The starting design was an antibody Fv against a bacterial PIN domain-containing protein, and it sat across a mostly helical face of that target. All structures and binding effects here are model predictions, so experiments might show something different.

Target: MYLLDTDHISILDRGGQQAQQLLKKLAAITSSEVATTIITYEEQMRGWLSYIAKTSSIETQVVAYRRLEKHLANYRTIPIVGFDEKAGQVFQELRVTYPRLGSMDLKIAAISMVNQAILLTRNLSDFGQIAGLRAEDWTITGN

Starting design: VH: QVQLVQSGAEVKKPGASVKVSCKAFGYISIFELFHWVRQAPGQGLEWVGWINIEIDVTNYAQKFQGRVTMTRDTSISTAYMELSRLRSDDTAVYYCARFYFFKNRGLIWGQGTMVTVSS VL: DIQMTQSPSSVSASVGDRVTIACRASESIRNYLNWYQQRPGKAPQLLIYAASRLKSGVPSRFSGSGSGTDFTLTINSLQPEDFATYYCQQGRKDPVTFGGGTKLEIK

Predicted structure:
Amino acid sequence: MYLLDTDHISILDRGGQQAQQLLKKLAAITSSEVATTIITYEEQMRGWLSYIAKTSSIETQVVAYRRLEKHLANYRTIPIVGFDEKAGQVFQELRVTYPRLGSMDLKIAAISMVNQAILLTRNLSDFGQIAGLRAEDWTITGN
Amino acid sequence: QVQLVQSGAEVKKPGASVKVSCKAFGYISIFELFHWVRQAPGQGLEWVGWINIEIDVTNYAQKFQGRVTMTRDTSISTAYMELSRLRSDDTAVYYCARFYFFKNRGLIWGQGTMVTVSS
Amino acid sequence: DIQMTQSPSSVSASVGDRVTIACRASESIRNYLNWYQQRPGKAPQLLIYAASRLKSGVPSRFSGSGSGTDFTLTINSLQPEDFATYYCQQGRKDPVTFGGGTKLEIK
Repeated sequence: MYLLDTDHISILDRGGQQAQQLLKKLAAITSSEVATTIITYEEQMRGWLSYIAKTSSIETQVVAYRRLEKHLANYRTIPIVGFDEKAGQVFQELRVTYPRLGSMDLKIAAISMVNQAILLTRNLSDFGQIAGLRAEDWTITGN
Repeated sequence: QVQLVQSGAEVKKPGASVKVSCKAFGYISIFELFHWVRQAPGQGLEWVGWINIEIDVTNYAQKFQGRVTMTRDTSISTAYMELSRLRSDDTAVYYCARFYFFKNRGLIWGQGTMVTVSS
Repeated sequence: DIQMTQSPSSVSASVGDRVTIACRASESIRNYLNWYQQRPGKAPQLLIYAASRLKSGVPSRFSGSGSGTDFTLTINSLQPEDFATYYCQQGRKDPVTFGGGTKLEIK
């Protein structure tokens, strides 16, 4: 199983050459399970709620809510892995071991470890510190 | 189930171009690829390339690089494949085929478009 | 690119027979193998994905097996509608590639 972090989903949304490189690798795993976490959804939702709260004109609000509708439509099609009791237990252990890492990242790591998944993320500097976590960056060119 | 409907048969002369359309019904997400695959008469299947129509990202087979262009119109959920400088060995049925990353169940094919290149 | 080799290129069989078609990949594709049926004048249609999983609505007389480099499509108790060309397709690496096909003809 491969779990897309927020940065990987955002690169697909932006398009361009990084999206092409990521799509080439995703196209090659046609029989594999690809999903995202409920924590990734939470992070994106927090970002959208903050953006909407900053809009001041009716015109910018209309655009912001239209983008929120598109975000909802995309997530209706993405498999989401939840934060269950097993992930909660692993998260509590990780929080003790890695007190300087952010709570959202540790929840993502816990979900990934419980599901024996490979986490696709650009944040290898943080996730690479976590023993037993498999993490890769598929936005980098070459292989 | 999502159906793919392709444009009608075309007859072209060598040196011309052809543009084939593929209309998808239902929701199109950023997690889908539209493959183009051709089949010459009596021959097997040959991959031409793919497009992600939501974000306009393409990947072409090396054999077709420089002659093929894949485009889209998101307002009507339609993918296009244009092949230029046609040769007689480009005579084939051209299929579009839909792939969705998160339900990895192979390709879902359109009905095909016959392109005949003759002098 | 991953080369896919199908055998035999054609087979003649009677209704009720059991037929086996082989597909070999030039490198390991794990279970990233699909099987398609193409009837004359029609588009290919998916039969089996992930080497052994039957697409919904496909009769249970079809089965797939194998992993790594060697794969098999088996058709038990052939029916008149099964006379078609069959293709394997790997989905392990971009670009996707297809076997050369196996034409199944009525004896």

HC and LC mark the binder's heavy and light chains, each numbered sequentially. HC Ile30 and Phe31 lay against target Leu12, while CDR-H2 covered target Gln20, Leu23 and Lys24 and formed a salt bridge to Lys70. CDR-H3 reached from target Leu23 across to Val34 and Ile78. The light chain met the target loop around Ser31.

## Step 1: HC Phe101 to Leu

In CDR-H3, HC Phe101 rested against target Leu23 and Leu26. Here's my read on changing it to Leu: probably a large gain in predicted affinity. This variant became the parent, the design on which the next edit was made.

The leucine touched target Ala27, which HC Leu33 gave up. HC Ser29 gained a hydrogen bond to target Thr77, and HC Tyr27 traded target Asn74 and Thr77 for Glu69. The smaller side chain may have fitted the helix better and let the neighboring loops resettle.

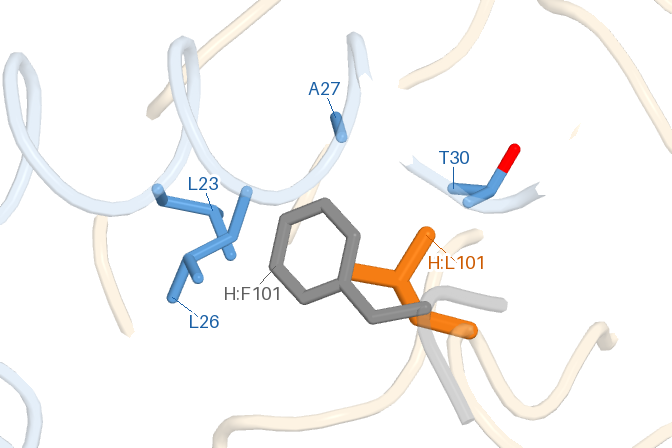
HC Phe101 to Leu, with the old side chain gray, the new one orange, and target Leu23, Leu26, Ala27 and Thr30 blue. Only one of the repeated predictions is pictured each time, with dashes for its possible hydrogen bonds; the text counts only contacts that most of the models share.

## Step 2: HC Ser29 to Tyr

HC Ser29, in CDR-H1, touched target Asn74 and hydrogen-bonded to Thr77. Carrying Tyr there, the binder was predicted to bind far worse than the parent, so Ser stayed.

The tyrosine lay against target Ala73 and Thr77 without that hydrogen bond, although HC Tyr100 gained bonds to Thr77. HC Phe31 lost target Asn74, and HC Ile55 lost target Leu12. A bulky ring probably crowded a spot suited to a small polar group.

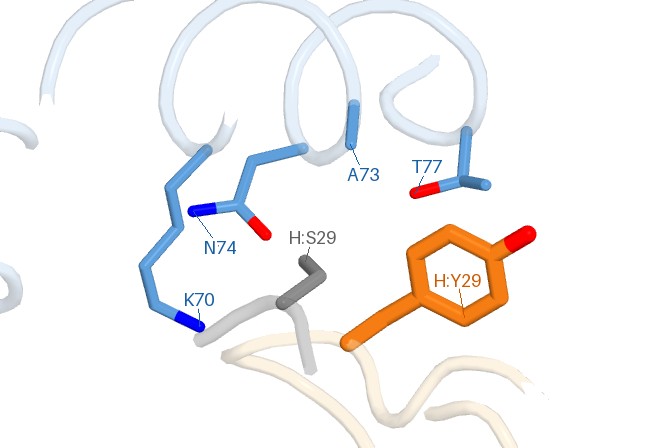
HC Ser29 to Tyr, with target Lys70, Ala73, Asn74 and Thr77.

## Step 3: HC Tyr27 to Leu

Also in CDR-H1, HC Tyr27 contacted target Glu69 and Lys70, with a hydrogen bond to the glutamate. On a quick pass, Leu seemed to help predicted binding, and the edit was carried forward.

The leucine touched target Glu69 and Ala73 and made no hydrogen bond. Exposed hydrogen bonds compete with water and are often worth little, so a compact nonpolar contact with the alanine may have been the better trade.

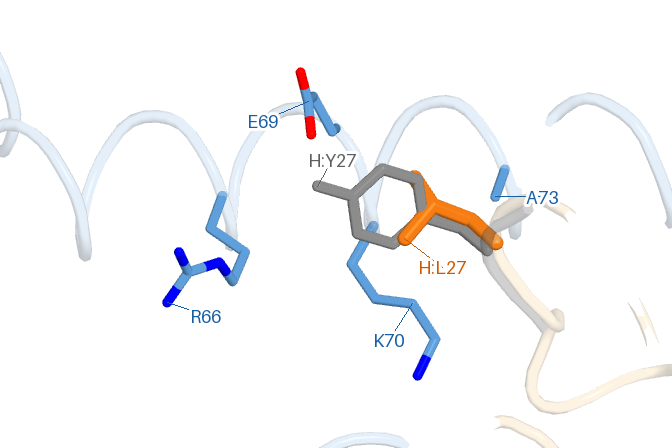
HC Tyr27 to Leu, with target Arg66, Glu69, Lys70 and Ala73.

## Step 4: LC Tyr32 to Arg

LC Tyr32, in CDR-L1, leaned on target Ser31. Against the parent, the Arg variant came out equivalent in modelled binding and was not kept.

The arginine touched target Ser32 instead, while HC Leu101 picked up target Ser31. This polar loop apparently accommodated either long side chain.

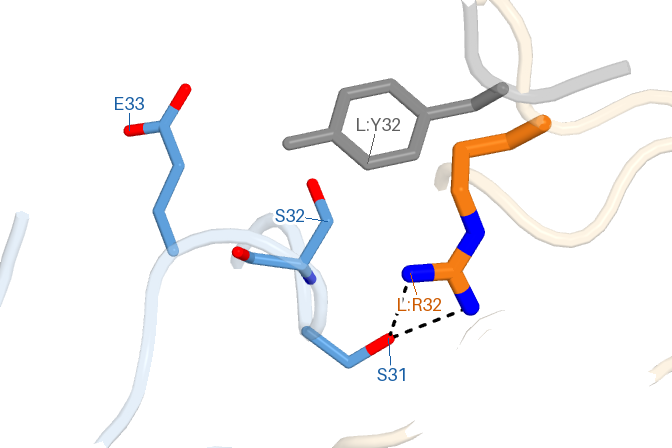
LC Tyr32 to Arg, with target Ser31, Ser32 and Glu33.

## Step 5: HC Ile30 to Leu

HC Ile30, in CDR-H1, sat against target Leu12, Asp13 and Asn74, with a backbone hydrogen bond to the last. Leu in its place made a worse predicted binder, so the parent kept Ile.

The leucine retained the hydrogen bond and the first two contacts but no longer nestled against target Asn74. HC Phe31 and Ile55 both lost target Leu12, and Ile55 also lost target Gln20. Since Ile and Leu are the same size, the position of the branch likely mattered to this hydrophobic cluster.

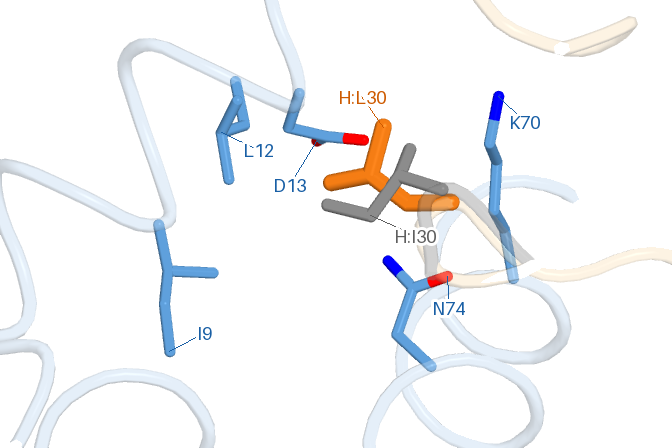
HC Ile30 to Leu, with target Ile9, Leu12, Asp13, Lys70 and Asn74.

## Step 6: HC Glu32 to His

HC Glu32, in CDR-H1, touched target Thr77. My read on His here was a probable loss in computed affinity, and the edit was dropped.

The histidine still met target Thr77, but the binder's pose moved. HC Leu27 left target Glu69 and gained Arg76 and Thr77, HC Leu33 reached target Leu23, and HC Ile55 lost target Ala19 and Gln20. The cost may have come from that repositioning, since the local contact did not explain it.

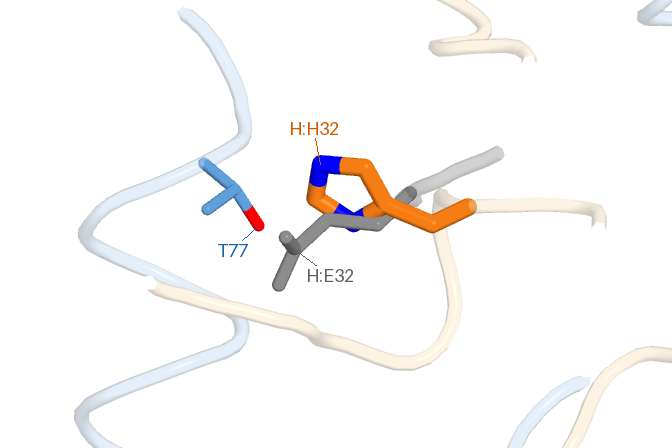
HC Glu32 to His, with target Thr77.

## Step 7: LC Arg92 to Tyr

LC Arg92, in CDR-L3, only grazed target Thr30 and Ser31. With Tyr there, the binder was expected to bind much like the parent, which stayed unchanged.

The tyrosine's backbone formed a hydrogen bond with the backbone of target Ser31. Such a bond needs no particular side chain, and it probably did little more than replace bonds to water.

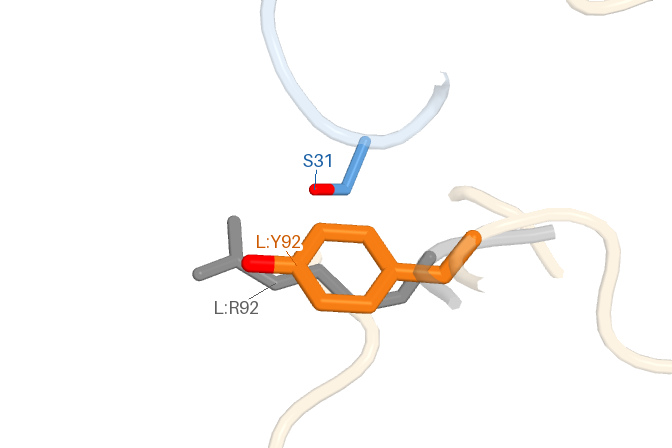
LC Arg92 to Tyr, with target Ser31.

## Step 8: HC Phe99 to Ser

HC Phe99, at the start of CDR-H3, had no consistent target contact in the parent. Swapping it for Ser seemed to help modelled binding, and this variant became the parent.

The serine made no consistent contact either, but HC Lys103 gained contacts with target Ile78 and Pro79. Removing the ring may have let the loop settle differently, though the evidence was indirect.

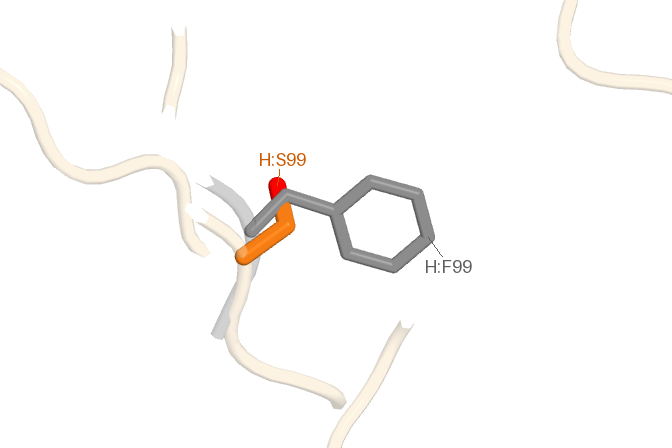
HC Phe99 to Ser, with no target residue close enough to be drawn.

## Step 9: HC Phe102 to Val

HC Phe102, in CDR-H3, lay among target Leu26, Val34 and Ile78. Compared with the parent, the Val variant was computed to bind worse and was set aside.

The valine kept target Val34 and Ile78 but fell short of Leu26. HC Phe31 lost target Thr77, while LC Tyr32 gained target Thr30. A short, branched side chain probably filled this space less well than a ring.

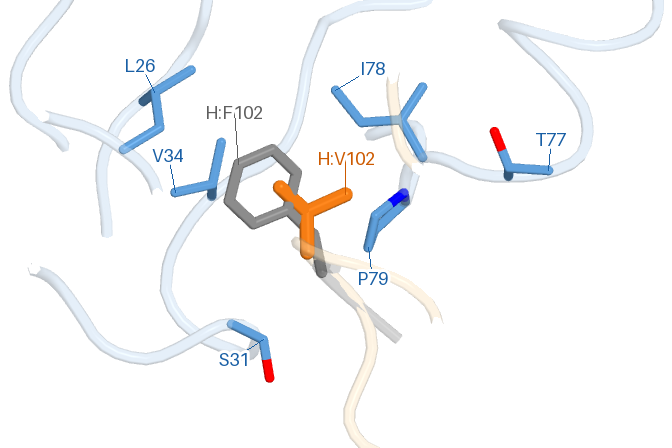
HC Phe102 to Val, with target residues including Leu26, Val34 and Ile78.

## Step 10: LC Arg92 to Tyr on the current parent

With HC Ser99 now in place, LC Arg92 contacted target Thr30. Tyr on this background gave no real change in predicted binding, so Arg remained.

The tyrosine touched target Thr30 and Ser31. LC Arg30 gained a hydrogen bond to the backbone of target Ser31, and LC Lys93 reached target Thr30. As before, extra contacts along this loop appeared to add little.

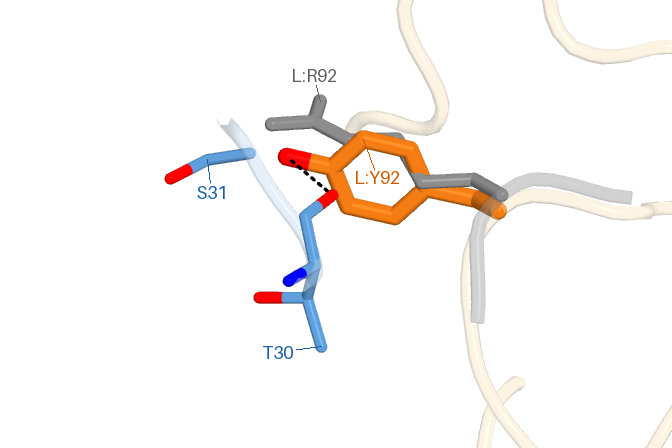
LC Arg92 to Tyr, with target Thr30 and Ser31.

## Step 11: HC Phe102 to Gly

This edit removed the HC Phe102 side chain that met target Leu26, Val34 and Ile78. I read Gly as a probable loss in predicted affinity, and Phe stayed.

The glycine formed a backbone-to-backbone hydrogen bond with target Ser31, and CDR-H2 gained contacts with target Leu23 and Lys24. However, HC Leu27 lost target Ala73, and HC Phe31 lost target Leu12 and Thr77. An unfilled space and a floppier loop likely outweighed the additions.

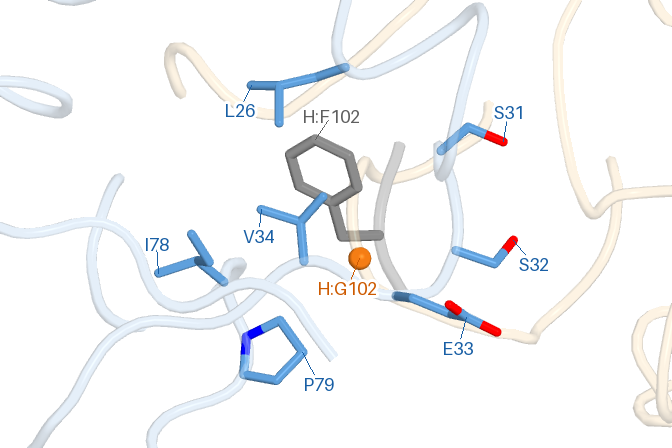
HC Phe102 to Gly, with target residues including Leu26, Ser31, Val34 and Ile78.

## Step 12: HC Phe102 to His

The parent still had HC Phe102 against target Leu26, Val34 and Ile78. Carrying His instead, the binder was predicted to bind about as well, and the edit was not adopted.

The histidine touched target Pro79, HC Leu101 took over target Leu26, and LC Arg92 bonded to the backbone of target Thr30. HC Lys103 lost its hold on target Arg76, Thr77 and Ile78. Taken with Val and Gly, this suggested that a flat ring of sufficient size mattered more than hydrophobicity alone.

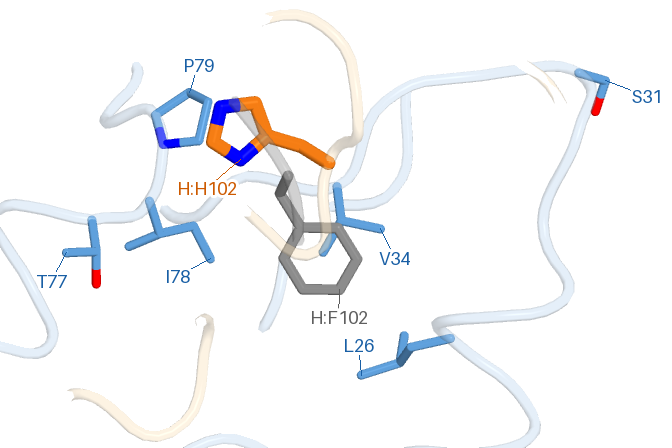
HC Phe102 to His, with target residues including Leu26, Val34, Ile78 and Pro79.

## Step 13: HC Glu54 to Gln

HC Glu54, in CDR-H2, formed the salt bridge with target Lys70. At a glance, Gln looked neutral for modelled binding, and the parent kept Glu.

The uncharged glutamine lost the bridge and only brushed the lysine. The ion pair may have gained about as much from attraction as it paid to shed water.

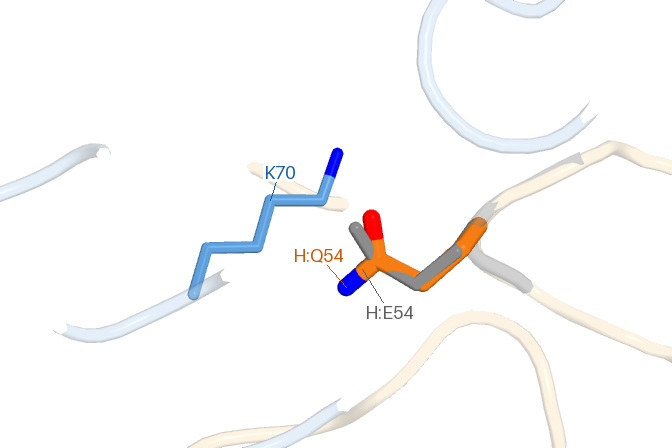
HC Glu54 to Gln, with target Lys70.

## Step 14: HC Tyr100 to Pro

HC Tyr100, in CDR-H3, rested on target Thr77. Set against the parent, the Pro variant was roughly equivalent in computed binding and was not carried forward.

The proline hardly reached target Thr77. HC Ser29 exchanged close contacts with target Ala73 and Asn74 for a hydrogen bond to Asn74, and HC Leu101 lost target Leu23. Perhaps the tyrosine contributed little, or a stiffer loop offset its loss.

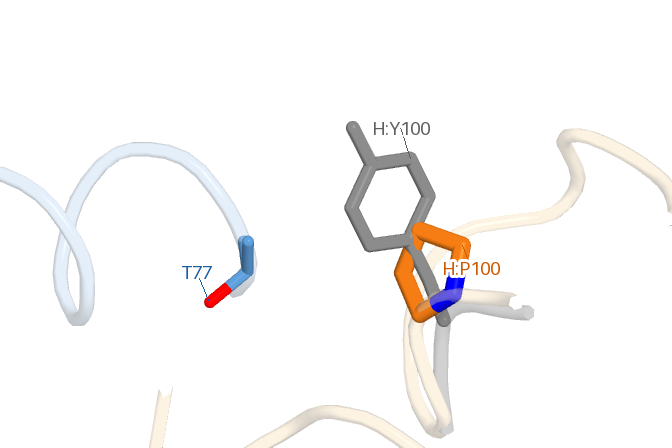
HC Tyr100 to Pro, with target Thr77.

## The best design and what the predictions favor

The best of the series combined HC Phe101 to Leu, HC Tyr27 to Leu and HC Phe99 to Ser. It was predicted to bind far better than the starting design, with a confidently modelled interface.

Final design: VH: QVQLVQSGAEVKKPGASVKVSCKAFGLISIFELFHWVRQAPGQGLEWVGWINIEIDVTNYAQKFQGRVTMTRDTSISTAYMELSRLRSDDTAVYYCARSYLFKNRGLIWGQGTMVTVSS VL: DIQMTQSPSSVSASVGDRVTIACRASESIRNYLNWYQQRPGKAPQLLIYAASRLKSGVPSRFSGSGSGTDFTLTINSLQPEDFATYYCQQGRKDPVTFGGGTKLEIK

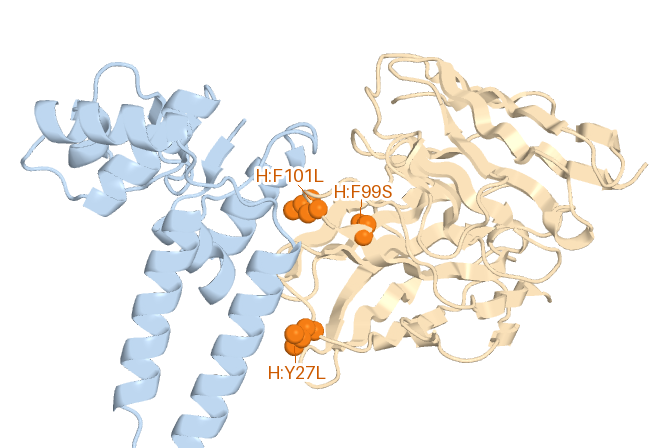
The final complex, with the target pale blue, the binder pale orange, and side chains that differ from the start as orange spheres.

The predictions favor an interface carried by the heavy chain. In CDR-H1, that means Leu27 against target Ala73, a small polar Ser29 bonding to target Thr77, and Glu32 nearby. Beta-branched HC Ile30 joins HC Phe31 and Ile55 around target Leu12, although the latter two were never varied.

In CDR-H3, they favor a small residue at 99, Leu over Phe at 101 beside target Leu23 and Ala27, and a ring at 102, where Phe and His were comparable. Edits at HC 54, HC 100, LC 32 and LC 92 made little difference. The changes they argue against are a bulky ring at HC 29, altered branching at HC 30, His at HC 32 and a small residue at HC 102.